# Editing a minibinder against an Ostreococcus cytochrome b5 domain protein

The surface this minibinder covers is a patch of helices and loops on a cytochrome b5 heme-binding domain-containing protein from Ostreococcus. Aromatic and other nonpolar side chains lie there among lysines and acidic residues, facing the first two helices of the 93-residue binder.

Target sequence: MATRDGDGDAATTFTPATLRALVERSNGALCAFACDGVVFDATLGKDFYGVGGPYAALNGRDATRALATMKINVSDADEALGARGLTEEELKTLGEWRAKFESKYPRLGTFERRGEGN

Starting binder: DEIEDLEEQVKIAEKQLKPFKKLKEDGDEGAEEKLEIAYDEVEDFLEFLMKKFKKFMAKLASSSKPGRHARYHRLEKAYRKLLKLIEEFEKER

Predicted starting complex, target first:
Amino acid sequence: MATRDGDGDAATTFTPATLRALVERSNGALCAFACDGVVFDATLGKDFYGVGGPYAALNGRDATRALATMKINVSDADEALGARGLTEEELKTLGEWRAKFESKYPRLGTFERRGEGN
Amino acid sequence: DEIEDLEEQVKIAEKQLKPFKKLKEDGDEGAEEKLEIAYDEVEDFLEFLMKKFKKFMAKLASSSKPGRHARYHRLEKAYRKLLKLIEEFEKER
């Protein structure tokens, strides 16, 4: 498994804790959330994702389940499921959301939950 | 309750219009990029929400369970509110 020379790899793997810390440390300067394993920089949309915005509950969090189900205030337990157990229709909705975010927000890195691997 | 969820989602759609209108009034350098993002955010949410309403209304309309008339009326009221929000959004484009 070779890495490319000169790639300038800035890919960062976020966990729930590190994503939350990144947003909190910014003191409102950064909005970011995870969707389907990708962390997006949503700062251009901070009127929606920032304090007082309609999507503020998603800031600093894994929004996968909320977006797939169109429910902004999912429980922490449901959020931790990510995409697990979603219906085919919910997965299609999630994929459409991810594609829309890829078209308008920069990618900051990837997202995974600690302890899920071998 | 699925109707309560949809009603709440209409409230979220209503809240989206405030930051959108504010961005239109700003006129600051860089505001145009934020406004383009805001158009996309509002349009995307309204599109997904409209699909959910139409699907659930069709499901209720085809059901023979008791109490469906009252539930359909409640859902239709929320749907009419959504249609007014869409009209307001289109007027602001």
């Amino acid at each position: 498994m070779a890495t490319r020379d000169g790639d300038g790899d800035a890919a960062t793997t976020f966990t729930p804790a590190t994503l939350r810390a990144l947003v909190e440390r910014s003191n409102g300067a950064l909005c970011a959330f995870a969707c389907d394993g990708v962390v997006f920089d949503a700062t251009l949309g901070k009127d929606f994702y920032g304090v007082g915005g309609p999507y503020a509950a998603l800031n600093g969090r894994d929004a996968t389940r909320a977006l797939a189900t169109m429910k902004i205030n999912v429980s922490d337990a449901d959020e931790a499921l990510g995409a697990r157990g979603l219906t085919e229709e919910e997965l299609k909705t999630l994929g459409e959301w991810r594609a829309k975010f890829e078209s308008k927000y920069p990618r900051l890195g990837t997202f995974e939950r600690r302890g899920e691997g071998n | 309750d699925e109707i309560e969820d949809l009603e709440e989602q209409v409230k979220i759609a209503e809240k989206q219009l405030k930051p959108f209108k504010k961005l239109k009034e700003d006129g600051d350098e860089g505001a145009e990029e934020k406004l383009e993002i805001a158009y996309d955010e509002v349009e995307d949410f309204l599109e997904f929400l409209m699909k959910k309403f139409k699907k659930f209304m069709a499901k209720l309309a085809s059901s023979s369970k008791p109490g469906r008339h009252a539930r359909y009326h409640r859902l239709e009221k929320a749907y009419r509110k959504l249609l007014k929000l869409i009209e307001e959004f289109e007027k602001e484009r």

All structures and outcomes here come from computational prediction, and none from an experiment. Each mutant is made from, and compared with, the current lead, which is initially the starting binder. Edits always name binder residues.

## Asp44→Arg and Phe48→Leu

Q: On binder helix 2, Asp44 pairs with target Lys100 and Lys104, while Phe48 lies against target Met70, Glu96, Trp97 and Lys100. What do Asp44→Arg and Phe48→Leu do?

A: Predicted affinity decreases. The arginine pairs with target Glu96 but sits near Lys100, and the leucine reaches neither. Charge repulsion and the missing ring may both contribute.

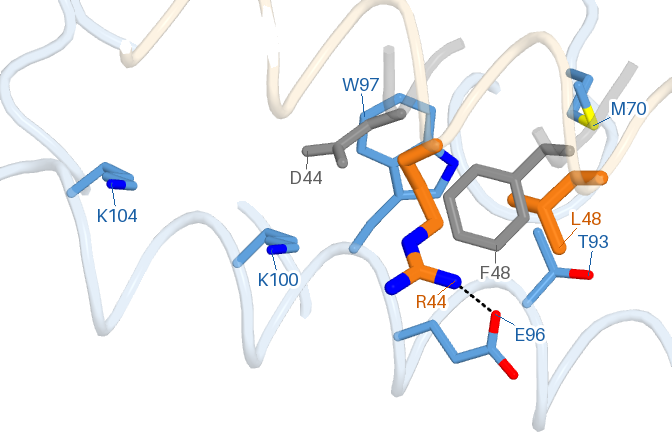
Asp44→Arg and Phe48→Leu near target Trp97 and Lys100, with old side chains gray, new ones orange and target residues blue. Here and below, any dashes link polar atoms that lie close in one sampled model; the discussion ignores those that don't recur across predictions.

## Asp5→Thr and Glu41→Ser

Q: Binder Asp5, on helix 1, pairs with target Lys71. Binder Glu41, on helix 2, hydrogen-bonds to target Tyr49 and Tyr105 and pairs with Lys104. How do Asp5→Thr and Glu41→Ser fare?

A: The mutant is far less likely to bind, by the model, and cannot be placed reliably. Losing either carboxylate could be responsible.

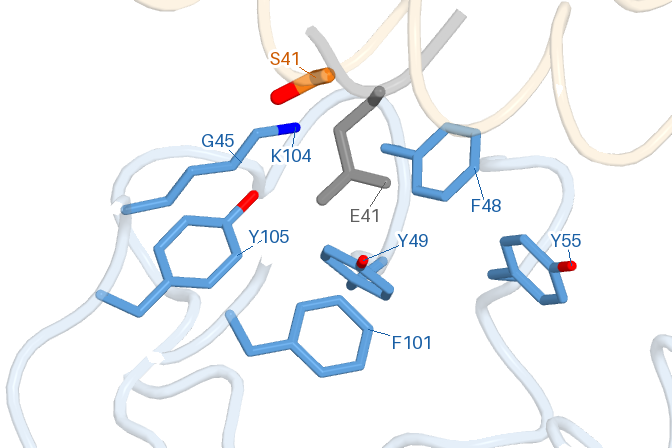
Glu41→Ser near target Tyr49, Lys104 and Tyr105.

## Pro19→Tyr

Q: Binder Pro19, on helix 1, rests against target Asp47 and Phe48. What follows from Pro19→Tyr?

A: The predicted effect is negative. The tyrosine instead meets target Pro54 and hydrogen-bonds to the Gly52 backbone, apparently a poor exchange for the original packing.

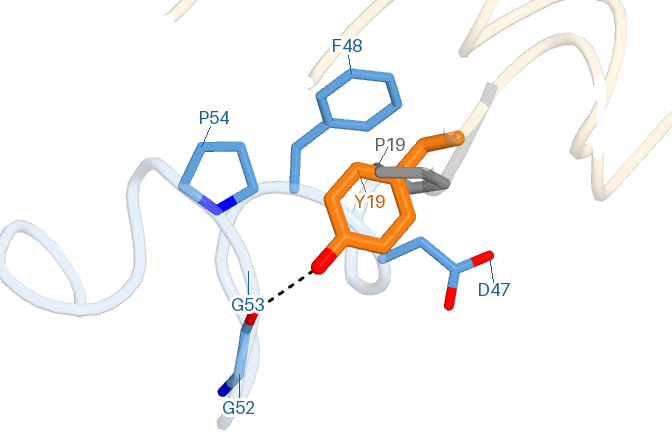
Pro19→Tyr near target Asp47, Phe48, Gly52 and Pro54.

## Gln9→Lys and Lys55→Arg

Q: Binder Gln9, on helix 1, hydrogen-bonds to the target's Met70 backbone, and binder Lys55, on helix 2, pairs with target Glu89. What about Gln9→Lys with Lys55→Arg?

A: Predicted affinity decreases sharply. The backbone bond moves to target Thr69, the arginine approaches positively charged target Lys92, and binder Asp5 loses its salt bridge. Either edit may be costly.

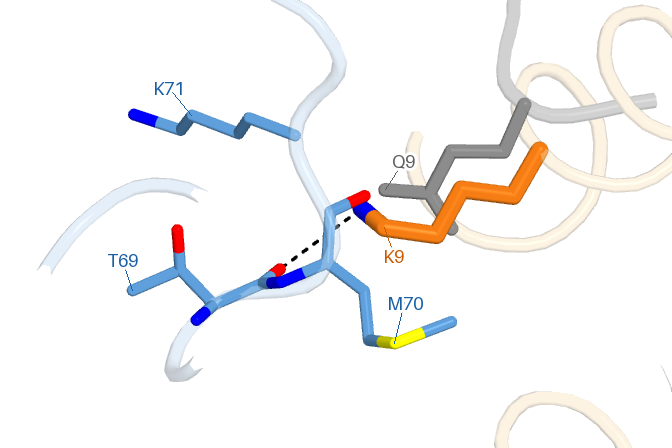
Gln9→Lys beside target Thr69, Met70 and Lys71.

## Glu41→Ala and Leu49→Val

Q: Binder Glu41 links target Tyr49, Lys104 and Tyr105, whereas binder Leu49, also on helix 2, only grazes target Met70. What happens with Glu41→Ala and Leu49→Val?

A: The predicted effect is strongly negative, and no dependable complex emerges. Alanine cannot make the glutamate's polar bonds, a likely cause, though the valine is not tested separately.

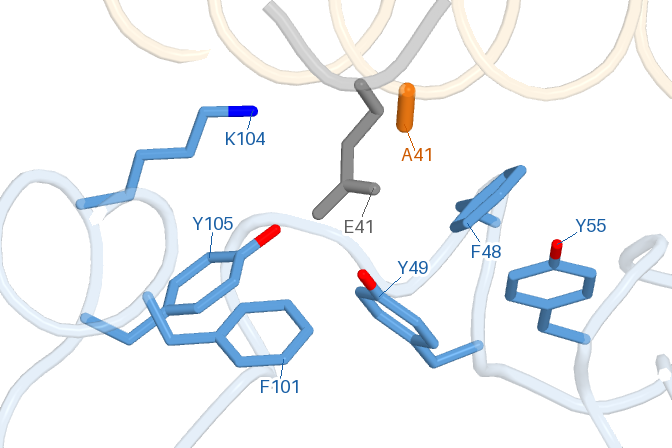
Glu41→Ala facing target Tyr49, Lys104 and Tyr105.

## Glu41→Asp and Asp44→Ile

Q: Binder Glu41 and Asp44 share target Lys104, and the aspartate also meets target Trp97 and Lys100. How does the model treat Glu41→Asp with Asp44→Ile?

A: It finds binding much less likely and settles on no clear arrangement. Aspartate may be too short to reach the target tyrosines, but the isoleucine also removes a charge.

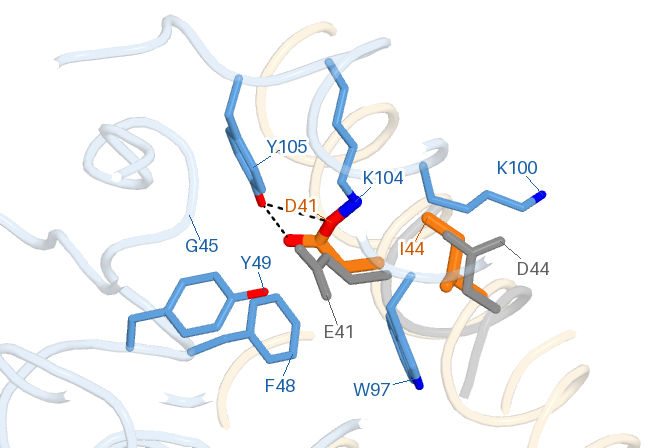
Glu41→Asp and Asp44→Ile near target Tyr49, Lys100, Lys104 and Tyr105.

## Asp5→Arg and Ile12→Val

Q: On binder helix 1, Asp5 pairs with target Lys71, and Ile12 contacts target Tyr55 and Ile72. What comes of Asp5→Arg and Ile12→Val?

A: This mutant is predicted to bind far more weakly. The arginine puts a like charge beside target Lys71, and the valine hardly reaches the surface, so repulsion and looser packing are both plausible causes.

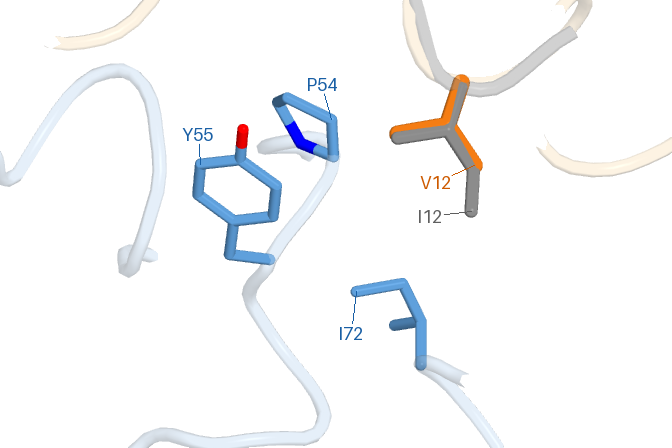
Ile12→Val near target Pro54, Tyr55 and Ile72.

## Pro19→Ser and Phe45→Met

Q: Binder Pro19 meets target Asp47 and Phe48, and binder Phe45, on helix 2, meets target Met70. What do Pro19→Ser and Phe45→Met change?

A: Predicted affinity decreases. The methionine still touches target Met70, but the serine makes no lasting contact. Reduced nonpolar packing at either position could explain it.

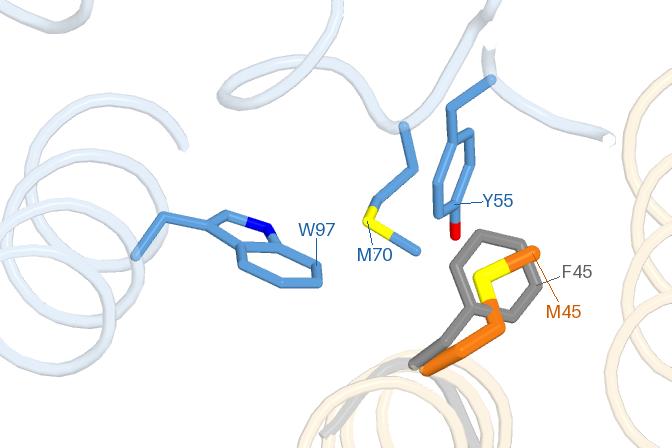
Phe45→Met among target Tyr55, Met70 and Trp97.

## Ile37→Trp

Q: Binder Ile37, on helix 2, sits against target Leu44, Lys104 and Tyr105. How does Ile37→Trp fare?

A: The mutant is predicted to bind more weakly. The ring spreads onto target Phe48 and Tyr49, and binder Glu41 loses its packing against both, suggesting that tryptophan crowds its neighbour.

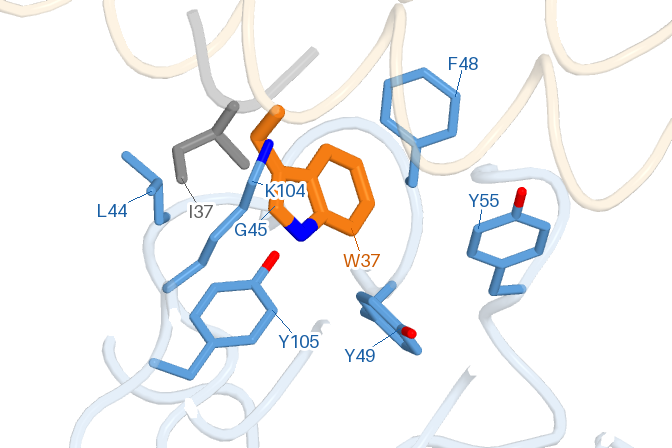
Ile37→Trp near target Leu44, Phe48, Tyr49 and Tyr105.

## Leu23→Met and Phe48→Tyr

Q: Binder Leu23, on helix 1, brushes target Asp47, while binder Phe48 contacts target Met70, Glu96, Trp97 and Lys100. What results from Leu23→Met and Phe48→Tyr?

A: Predicted affinity decreases greatly. The methionine settles against target Asp47, while the tyrosine hydrogen-bonds to target Thr93 and leaves Glu96, Trp97 and Lys100. Its hydroxyl may pull the ring aside, though neither edit is isolated.

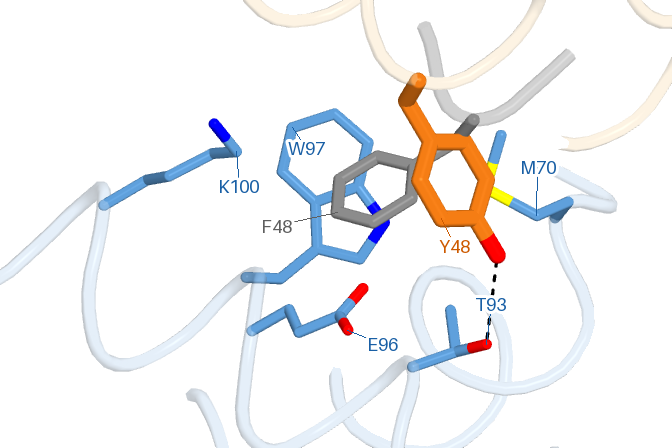
Phe48→Tyr near target Met70, Thr93 and Trp97.

## Lys34→Ile and Lys52→Ala

Q: On binder helix 2, Lys34 skims target Leu44, and Lys52 skims target Thr69 and Met70. What is the effect of Lys34→Ile with Lys52→Ala?

A: By the model, binding is far less likely, and the binder's placement is uncertain. Such light contacts do not explain the result.

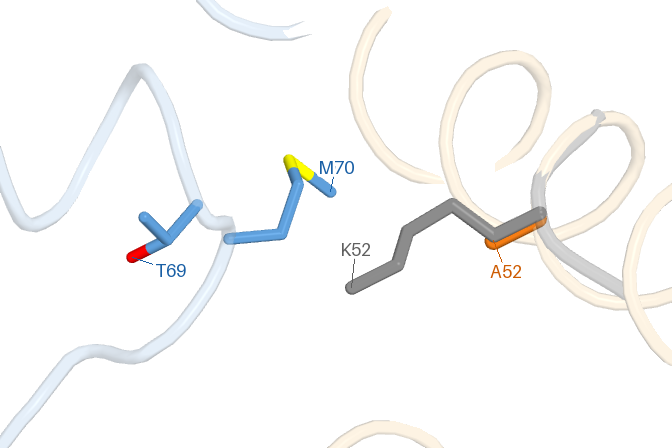
Lys52→Ala near target Thr69 and Met70, with the mutant laid onto the current lead's pose.

## Pro19→Leu

Q: Binder Pro19 lies against target Asp47 and Phe48. What does Pro19→Leu do?

A: Predicted affinity increases, and this mutant becomes the current lead. Leucine keeps both contacts and adds target Pro54, while binder Lys34 and Lys51 gain salt bridges to target Asp47 and Glu96, respectively. Leucine probably fills this patch better, and it generally suits a helix better than proline.

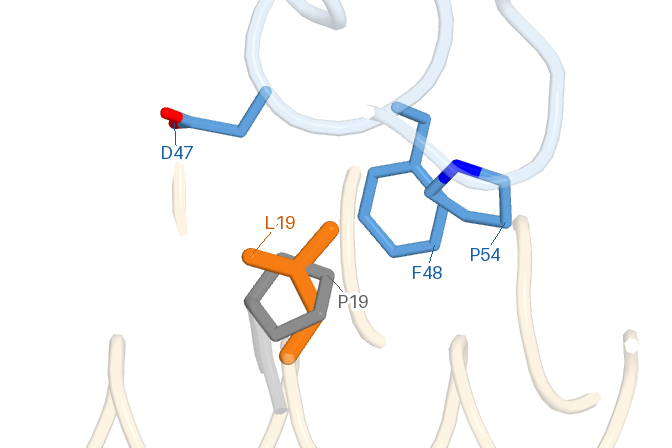
Pro19→Leu beside target Asp47, Phe48 and Pro54.

## Gln16→Tyr and Ala38→Tyr

Q: Binder Gln16 (helix 1) and Ala38 (helix 2) both touch target Phe48, and the glutamine hydrogen-bonds to target Tyr55. What about Gln16→Tyr with Ala38→Tyr?

A: The predicted effect is negative. Both tyrosines hydrogen-bond to target Asp47, but the Tyr55 bond and binder Asp5's salt bridge disappear. The added bulk may shift helix 1.

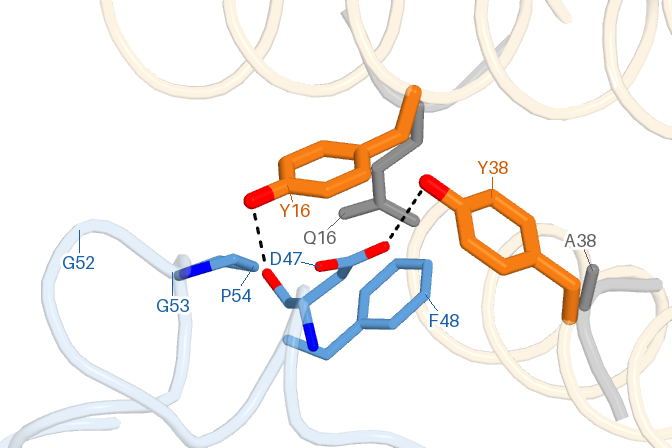
Gln16→Tyr and Ala38→Tyr near target Asp47, Phe48 and Pro54, with the old binder laid onto the new pose.

## Asp40→Leu and Lys59→Arg

Q: On binder helix 2, Asp40 now only grazes target Lys104, and Lys59 has no consistent partner. What follows from Asp40→Leu and Lys59→Arg?

A: The mutant is predicted to bind more tightly, so both edits join the current lead. The leucine lies against target Lys104, and the arginine pairs with target Glu89. Either contact could supply the gain.

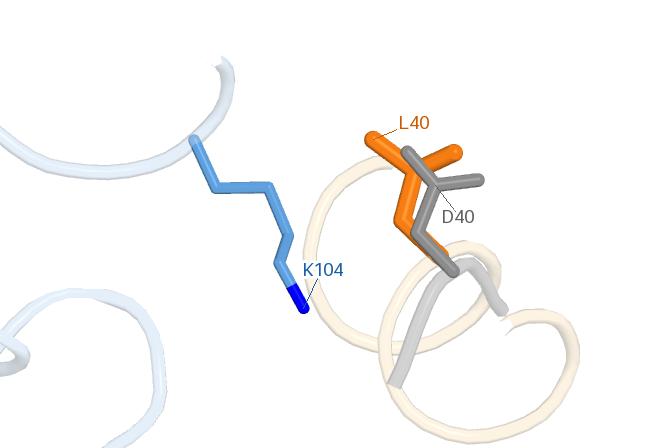
Asp40→Leu beside target Lys104.

## Phe48→Asp

Q: Binder Phe48 nestles among target Met70, Thr93, Glu96, Trp97 and Lys100. How does Phe48→Asp fare?

A: Predicted affinity decreases steeply. The aspartate hydrogen-bonds to target Trp97 but sits close to Glu96. Lost ring packing and charge repulsion probably outweigh the new bond.

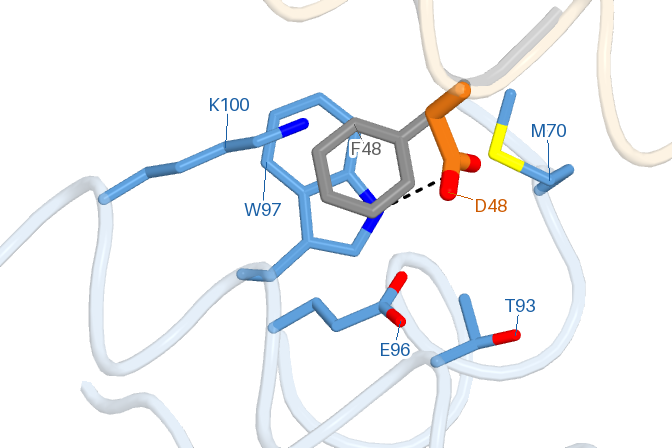
Phe48→Asp near target Met70, Glu96 and Trp97.

## Phe45→Trp and Lys55→Asn

Q: Binder Phe45 now touches target Tyr55, Met70 and Trp97, and binder Lys55 pairs with target Glu89. What do Phe45→Trp and Lys55→Asn bring?

A: The predicted effect is positive, and the current lead takes both edits. The tryptophan additionally reaches target Ile72, while the asparagine hydrogen-bonds to target Glu89. Fuller nonpolar packing is a plausible reason, though the edits cannot be separated.

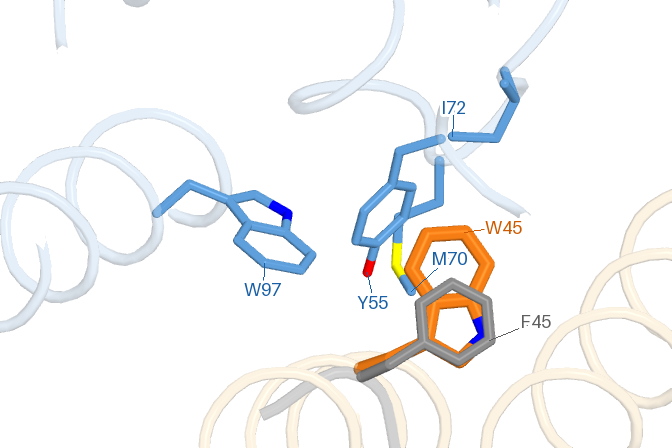
Phe45→Trp among target Tyr55, Met70, Ile72 and Trp97.

## Gln9→Asn

Q: Binder Gln9 leans on target Met70 and hydrogen-bonds to its backbone. What happens with Gln9→Asn?

A: Predicted affinity is essentially unchanged, and the current lead keeps glutamine. Asparagine retains the hydrogen bond without the packing, which suggests that this packing contributes little.

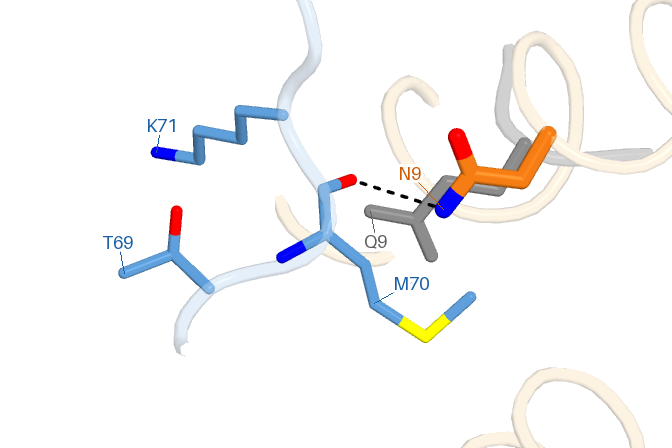
Gln9→Asn beside target Thr69, Met70 and Lys71.

## Leu19→Lys and Leu49→Glu

Q: Binder Leu19 covers target Asp47, Phe48 and Pro54, and binder Leu49 brushes target Met70. What comes of Leu19→Lys with Leu49→Glu?

A: The mutant is less likely to bind, by the model. Both new side chains make only glancing contact, and binder Arg59 loses its salt bridge. Charged groups probably suit these largely nonpolar spots poorly.

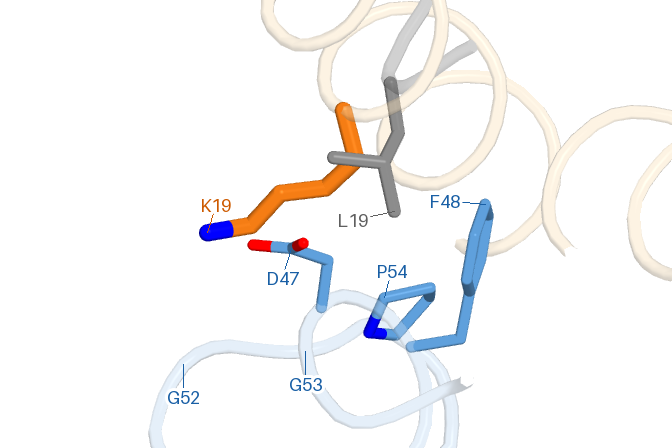
Leu19→Lys near target Asp47, Phe48 and Pro54.

## The final design and what this target wants

The best design carries Pro19→Leu, Asp40→Leu, Phe45→Trp, Lys55→Asn and Lys59→Arg. It is predicted to bind far more tightly than the starting binder, with a confidently modelled interface.

Final binder: DEIEDLEEQVKIAEKQLKLFKKLKEDGDEGAEEKLEIAYLEVEDWLEFLMKKFKNFMARLASSSKPGRHARYHRLEKAYRKLLKLIEEFEKER

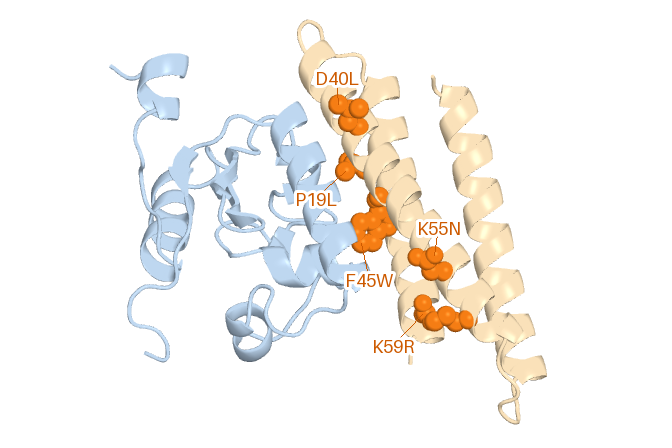
The final complex, with the target pale blue, the binder pale orange and side chains that differ from the start as orange spheres.

On binder helix 2, the predictions favor Glu41 reaching target Tyr49, Lys104 and Tyr105, and Asp44 between target Lys100 and Lys104. They favor aromatic rings against target Met70 and Trp97, supplied by binder Trp45 and Phe48. Binder Leu40 lies along target Lys104, and binder Asn55 and Arg59 offer polar partners to target Glu89. Of these positions, only 48 is tested alone.

On helix 1, they favor leucine at 19 over target Phe48 and Pro54, and accept either amide at 9 for the target's Met70 backbone. Paired edits also support keeping binder Asp5, Ile12 and Gln16.

The predictions argue against like charges near target Lys71, Lys92, Glu96 or Lys100, against bulky rings at binder position 37 or at 16 and 38 together, and against shortening binder Glu41 or making binder position 48 polar. They also disfavor removing binder Lys34 and Lys52 together, although both touch the target only lightly at the start.